Substitutions in a nanobody against a STAS domain protein

The starting design was a 119-residue nanobody modelled against a STAS domain-containing protein from Amycolatopsis magusensis. It sat across a helix and a nearby loop of the target. All structures and binding outcomes here were computed, and none was measured experimentally.

Target sequence: MDATPPLLTVASRLLGDTVRLISVCGEVDVTTGPQLDSALAQAWTPPSPCALLVDLGNTTFFGSSGLRCLLTADHEARTHGATFGVCNPSRPALRALKAAALDGVFPLYTTTSAALAHHTP

Starting nanobody: QVQLVESGGGLVQAGGSLRLSCAASGITSSIFEMGWYRQAPGKERELVAGIYRALGLTYYADSVKGRFTISRDNAKNTVYLQMNSLKPEDTAVYYCAARVRGVPVSEYWGQGTQVTVSS

Numbering runs sequentially along each chain, without an antibody scheme. The nanobody's CDR2 lay along the target helix at Leu67, Arg68, Leu71 and His75. CDR3 reached the target's Asp74, Arg78 and the loop around Gly104, while CDR1 met its Arg78 and Val105. Each trial was made on the current lead, initially this design, and compared with it.

Trial 1 put glycine in place of Arg99 and tyrosine in place of Val105, both in the binder's CDR3: a far worse predicted binder. Arg99 had formed a salt bridge with the target's Asp74 and rested against its Arg78, whereas Val105 had only grazed the target loop. Glycine cannot replace that bridge, but the variant could not be placed reliably, and either substitution may have been responsible.

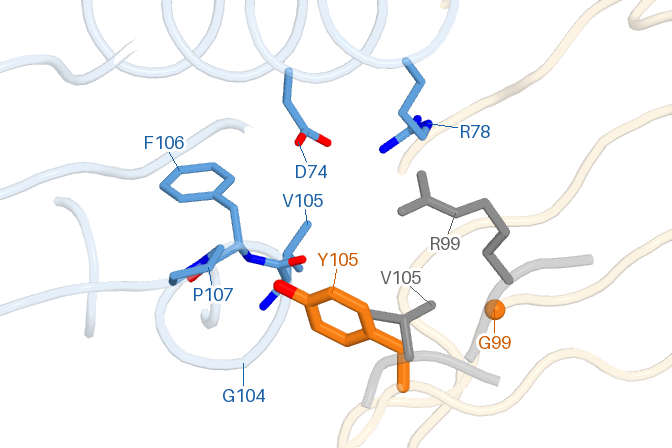
Glycine 99 and tyrosine 105 near target Asp74, Arg78 and Val105, with old side chains gray, new ones orange and target residues blue. These views use one predicted model apiece and draw its polar contacts as dashes; the text goes by what most predictions agree on, which may be fewer bonds.

In trial 2, with tyrosine in place of Leu55 and proline in place of Arg101, predicted binding weakened sharply. Leu55 had packed against the target's Leu67 and Arg68. Arg101 had paired with target Asp103 and hydrogen-bonded to the Ala101 backbone. Proline offers neither interaction and restricts loop shape, a plausible cause, though no dependable model emerged.

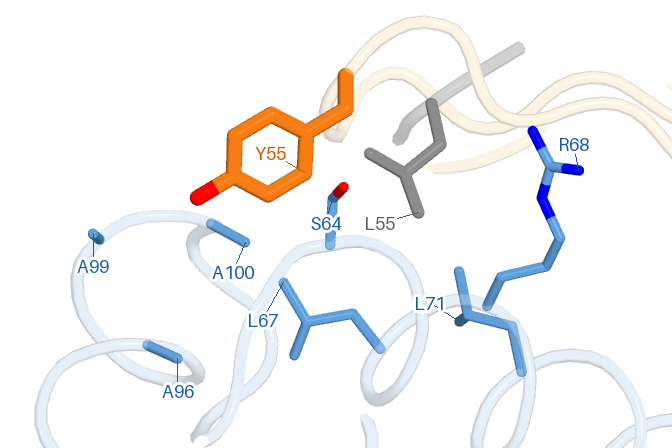
Tyrosine 55 beside target Leu67, Arg68 and Ala100.

Trial 3 changed CDR2, with aspartate in place of Leu57 and asparagine in place of Tyr59. The expected outcome for binding was a steep decline. Leu57 had covered the target's Arg68 and Leu71, and Tyr59 its His75. The variant's position was uncertain, but smaller polar groups probably shielded this stretch of helix poorly.

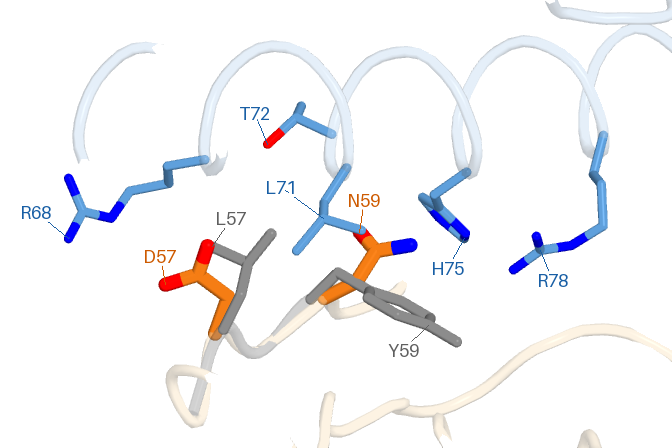
Aspartate 57 and asparagine 59, laid onto the earlier pose, with target Arg68, Leu71 and His75.

The prediction in trial 4 was that tryptophan in place of Leu57 and valine in place of Tyr59 greatly weakened binding. Both are hydrophobic, yet no convincing complex formed. Tryptophan may have crowded the target's Leu71, or valine may have fallen short of its His75.

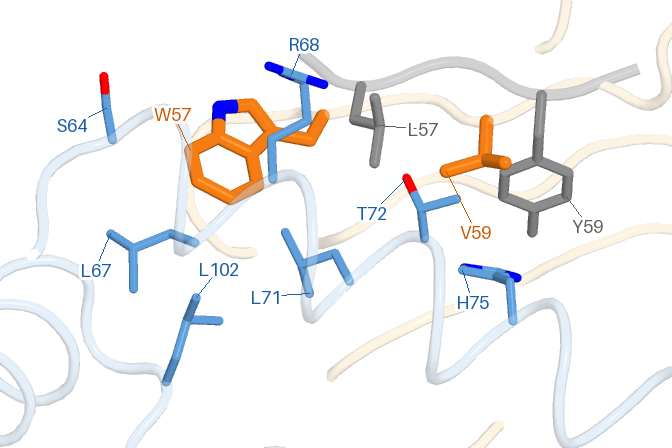
Tryptophan 57 and valine 59 near target Arg68, Leu71 and His75.

Next to the current lead, the trial 5 variant, with isoleucine in place of the binder's Val105, was predicted to bind about equally well. The longer side chain turned a glancing contact into packing against the target's own Val105, without evident benefit. It was not kept.

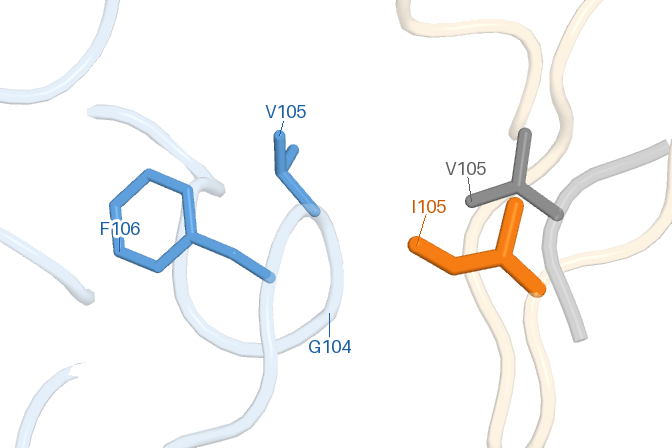
Isoleucine 105 beside target Gly104, Val105 and Phe106.

Trial 6 put aspartate in place of Glu33 and serine in place of Tyr52: a much worse binder by prediction. Glu33 had formed a salt bridge with the target's Arg78. Tyr52 had packed against target Leu71 and His75 and hydrogen-bonded to Asp74, Arg78 and the Leu71 backbone. No reliable arrangement resulted, perhaps because the shorter side chains could not span these partners.

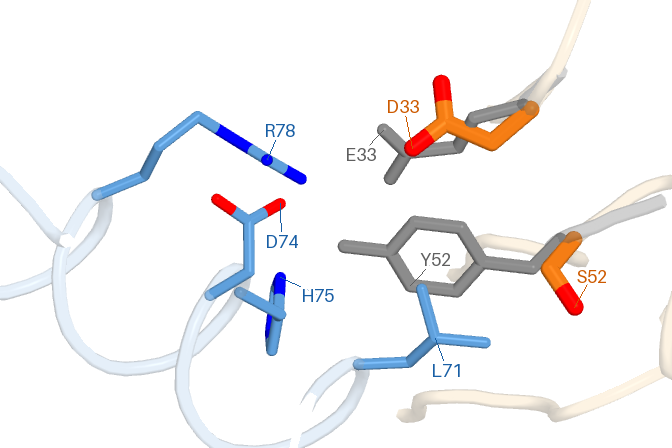
Aspartate 33 and serine 52, laid onto the earlier pose, with target Leu71, Asp74, His75 and Arg78.

In trial 7, with serine in place of Glu33, modelled binding weakened severely. This substitution alone left the nanobody without a well-defined position. Serine is short and uncharged, which suggested that the salt bridge to the target's Arg78 was an anchor.

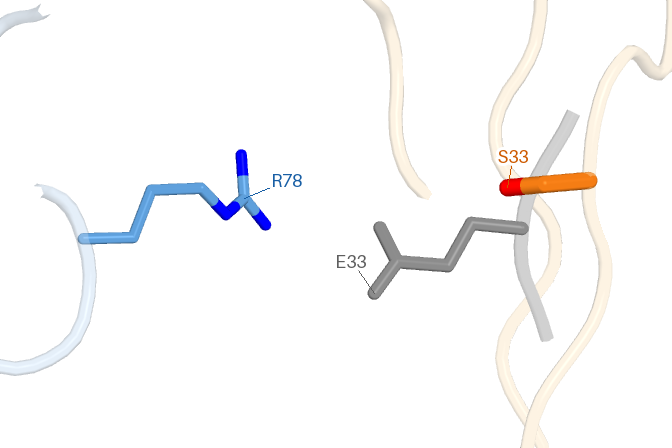
Serine 33 with target Arg78.

Trial 8 introduced serine in place of Tyr59 and tyrosine in place of Arg99. The computed outcome for binding was a large decline. The pair removed the ring against the target's His75 and the positive charge facing its Asp74. Either loss could have mattered, and the model was too uncertain to show replacement contacts.

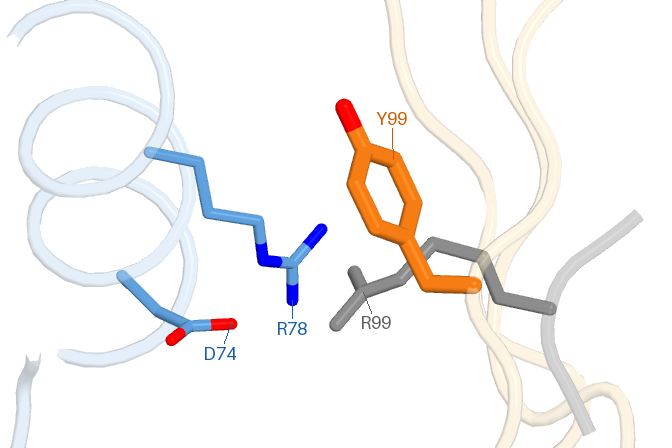
Tyrosine 99 near target Asp74 and Arg78.

In trial 9, tyrosine in place of Arg99 and leucine in place of the binder's Val105 were predicted to weaken binding heavily. Again no trustworthy complex emerged. Every variant lacking Arg99 had fared badly, hinting that its charge or reach mattered near the target's Asp74, though each carried a second substitution.

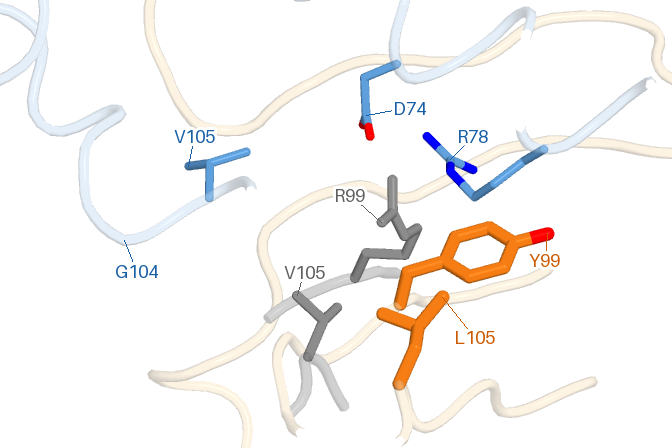
Tyrosine 99 and leucine 105 near target Asp74, Arg78, Gly104 and Val105.

Against the current lead, the trial 10 variant, with phenylalanine in place of Leu55 and valine in place of Leu57, was predicted to bind better. The ring kept leucine's contacts with the target's Leu67 and Arg68 and also reached Ser64 and Ala100. Valine still covered target Arg68 and Leu71 with less bulk. Either could have helped, and both were carried forward.

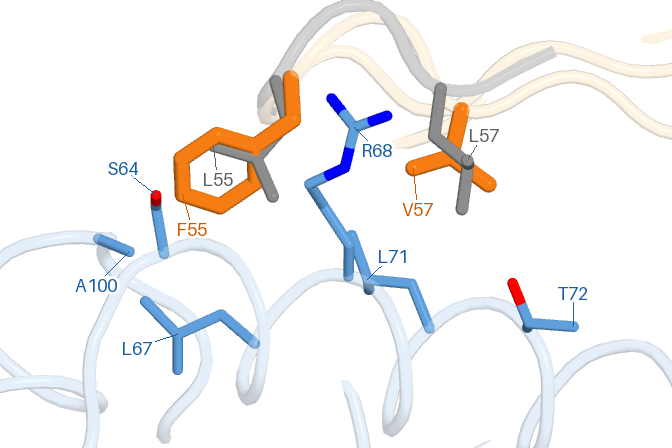
Phenylalanine 55 and valine 57 against target Ser64, Leu67, Arg68, Leu71 and Ala100.

Trial 11 put asparagine in place of Phe32 in CDR1: a better predicted binder. Asparagine retained the contact with the target's Val105 and added a hydrogen bond to its Gly104 backbone, while the binder's Tyr52 also reached that valine. The new bond or the reduced bulk may have eased the fit. This became the current lead.

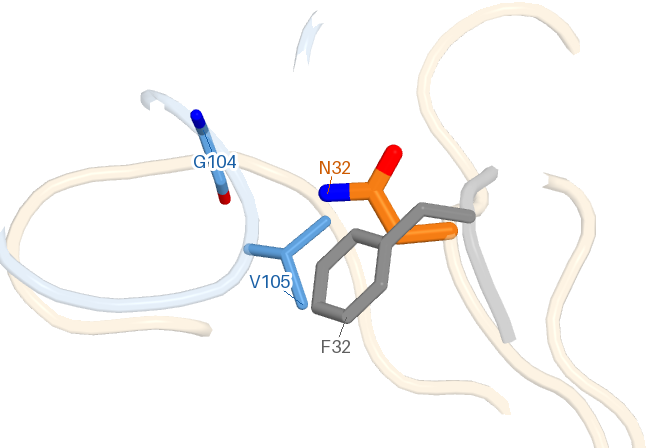
Asparagine 32 beside target Gly104 and Val105.

In trial 12, with aspartate in place of Phe55 and leucine in place of Tyr59, expected binding fell steeply. The variant could not be positioned with confidence. Aspartate likely suited the nonpolar surface of target Leu67 and Ala100 poorly, despite Arg68 nearby, and leucine removed the ring against target His75.

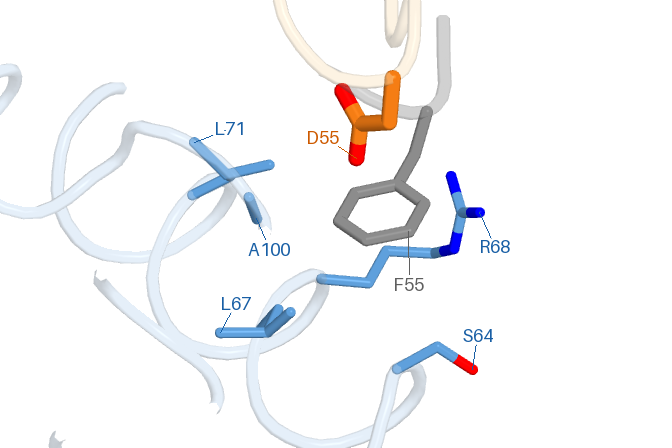
Aspartate 55 near target Leu67, Arg68 and Ala100.

Trial 13 installed tryptophan in place of Ala54 and asparagine in place of Tyr59. The predicted outcome for binding was a major decline, with no credible complex. Ala54 had lightly touched the target's Leu71, Ala100 and Leu102, and there may have been no room for tryptophan. However, every variant losing Tyr59 had done as poorly.

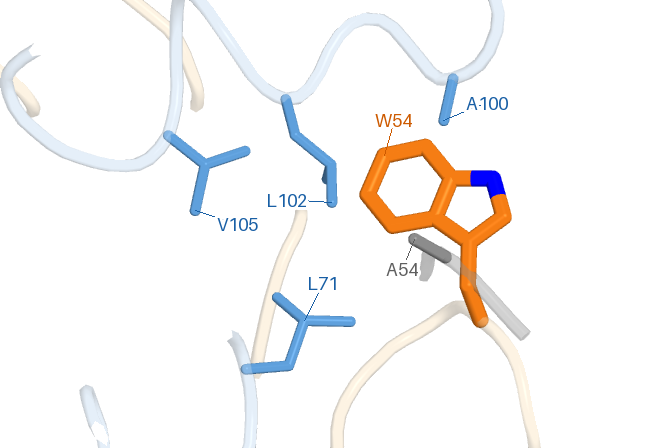
Tryptophan 54 near target Leu71, Ala100 and Leu102.

The calculation for trial 14 suggested that asparagine in place of both Phe55 and Arg101 greatly weakened binding. In the current lead, Arg101 only packed against the target's Gly104, so it had no salt bridge to lose. The placement was unreliable, but a polar group facing target Leu67 was again a possible cause.

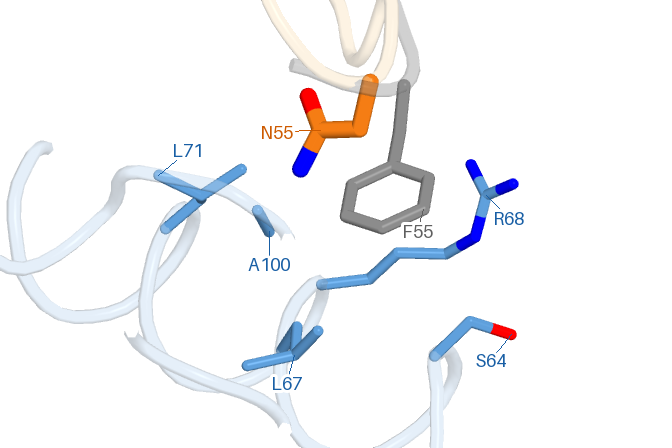
Asparagine 55, laid onto the earlier pose, with target Leu67, Arg68 and Ala100.

Compared with the current lead, the trial 15 variant, with alanine in place of Asn32 and leucine in place of Phe55, was predicted to bind better. Alanine lost the hydrogen bond and only brushed the target's Val105, which the binder's Tyr52 no longer met. Leucine kept target Leu67 and Arg68 but gave up Ser64 and Ala100. Meanwhile, the binder's Arg101 regained its bonds to target Asp103 and the Ala101 backbone, possibly outweighing those losses. Both substitutions were kept, with neither individually credited.

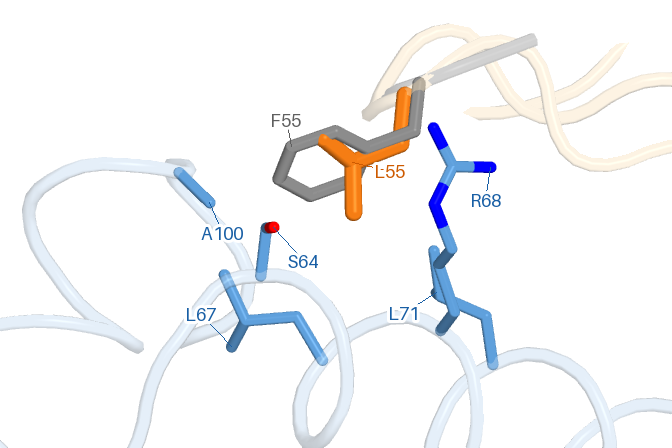
Leucine 55 against target Leu67 and Arg68.

Trial 16 put isoleucine in place of the binder's Val105: essentially no change in predicted binding. Both side chains packed against the target's Val105, so the extra carbon apparently added little. Valine stayed.

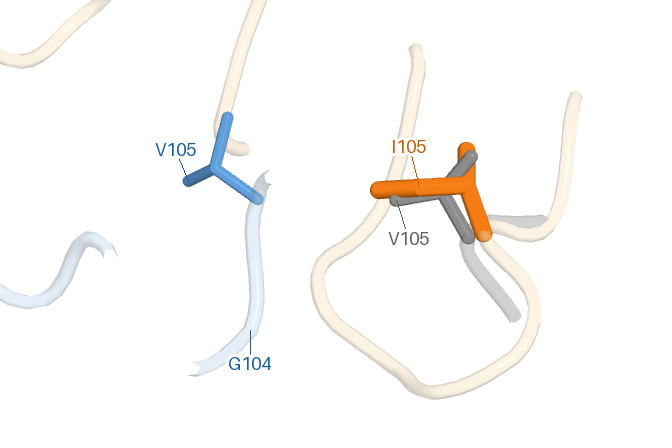
Isoleucine 105 beside target Gly104 and Val105.

The best design came from trial 15 and was predicted to bind far better than the start, with a confidently modelled interface. It differed only by alanine in place of Phe32 and valine in place of Leu57.

Final nanobody: QVQLVESGGGLVQAGGSLRLSCAASGITSSIAEMGWYRQAPGKERELVAGIYRALGVTYYADSVKGRFTISRDNAKNTVYLQMNSLKPEDTAVYYCAARVRGVPVSEYWGQGTQVTVSS

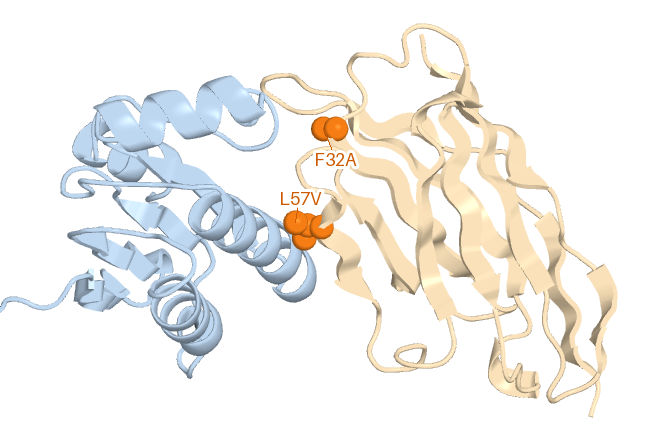
The final complex, with the target pale blue, the binder pale orange and side chains differing from the start as orange spheres.

The predictions favored hydrophobic cover for the target helix: leucine or phenylalanine at binder position 55 against Leu67 and Arg68, and a compact valine at 57 against Leu71. They also favored keeping Tyr52, whose ring and hydroxyl engaged target Leu71, Asp74, His75 and Arg78, and Tyr59 beside His75. Among the binder's charges, Glu33 facing target Arg78 had the clearest support. Arg101 paired with target Asp103, and Arg99 seemed worth retaining, although its bridge to Asp74 was absent from the final model. A small residue suited binder position 32, and valine or isoleucine served at 105.

The predictions argued against losing the glutamate at 33. On the weaker evidence of paired substitutions, they also discouraged polar residues at 55 or 57, tryptophan at 54 or 57, and replacing the interface tyrosines or arginines.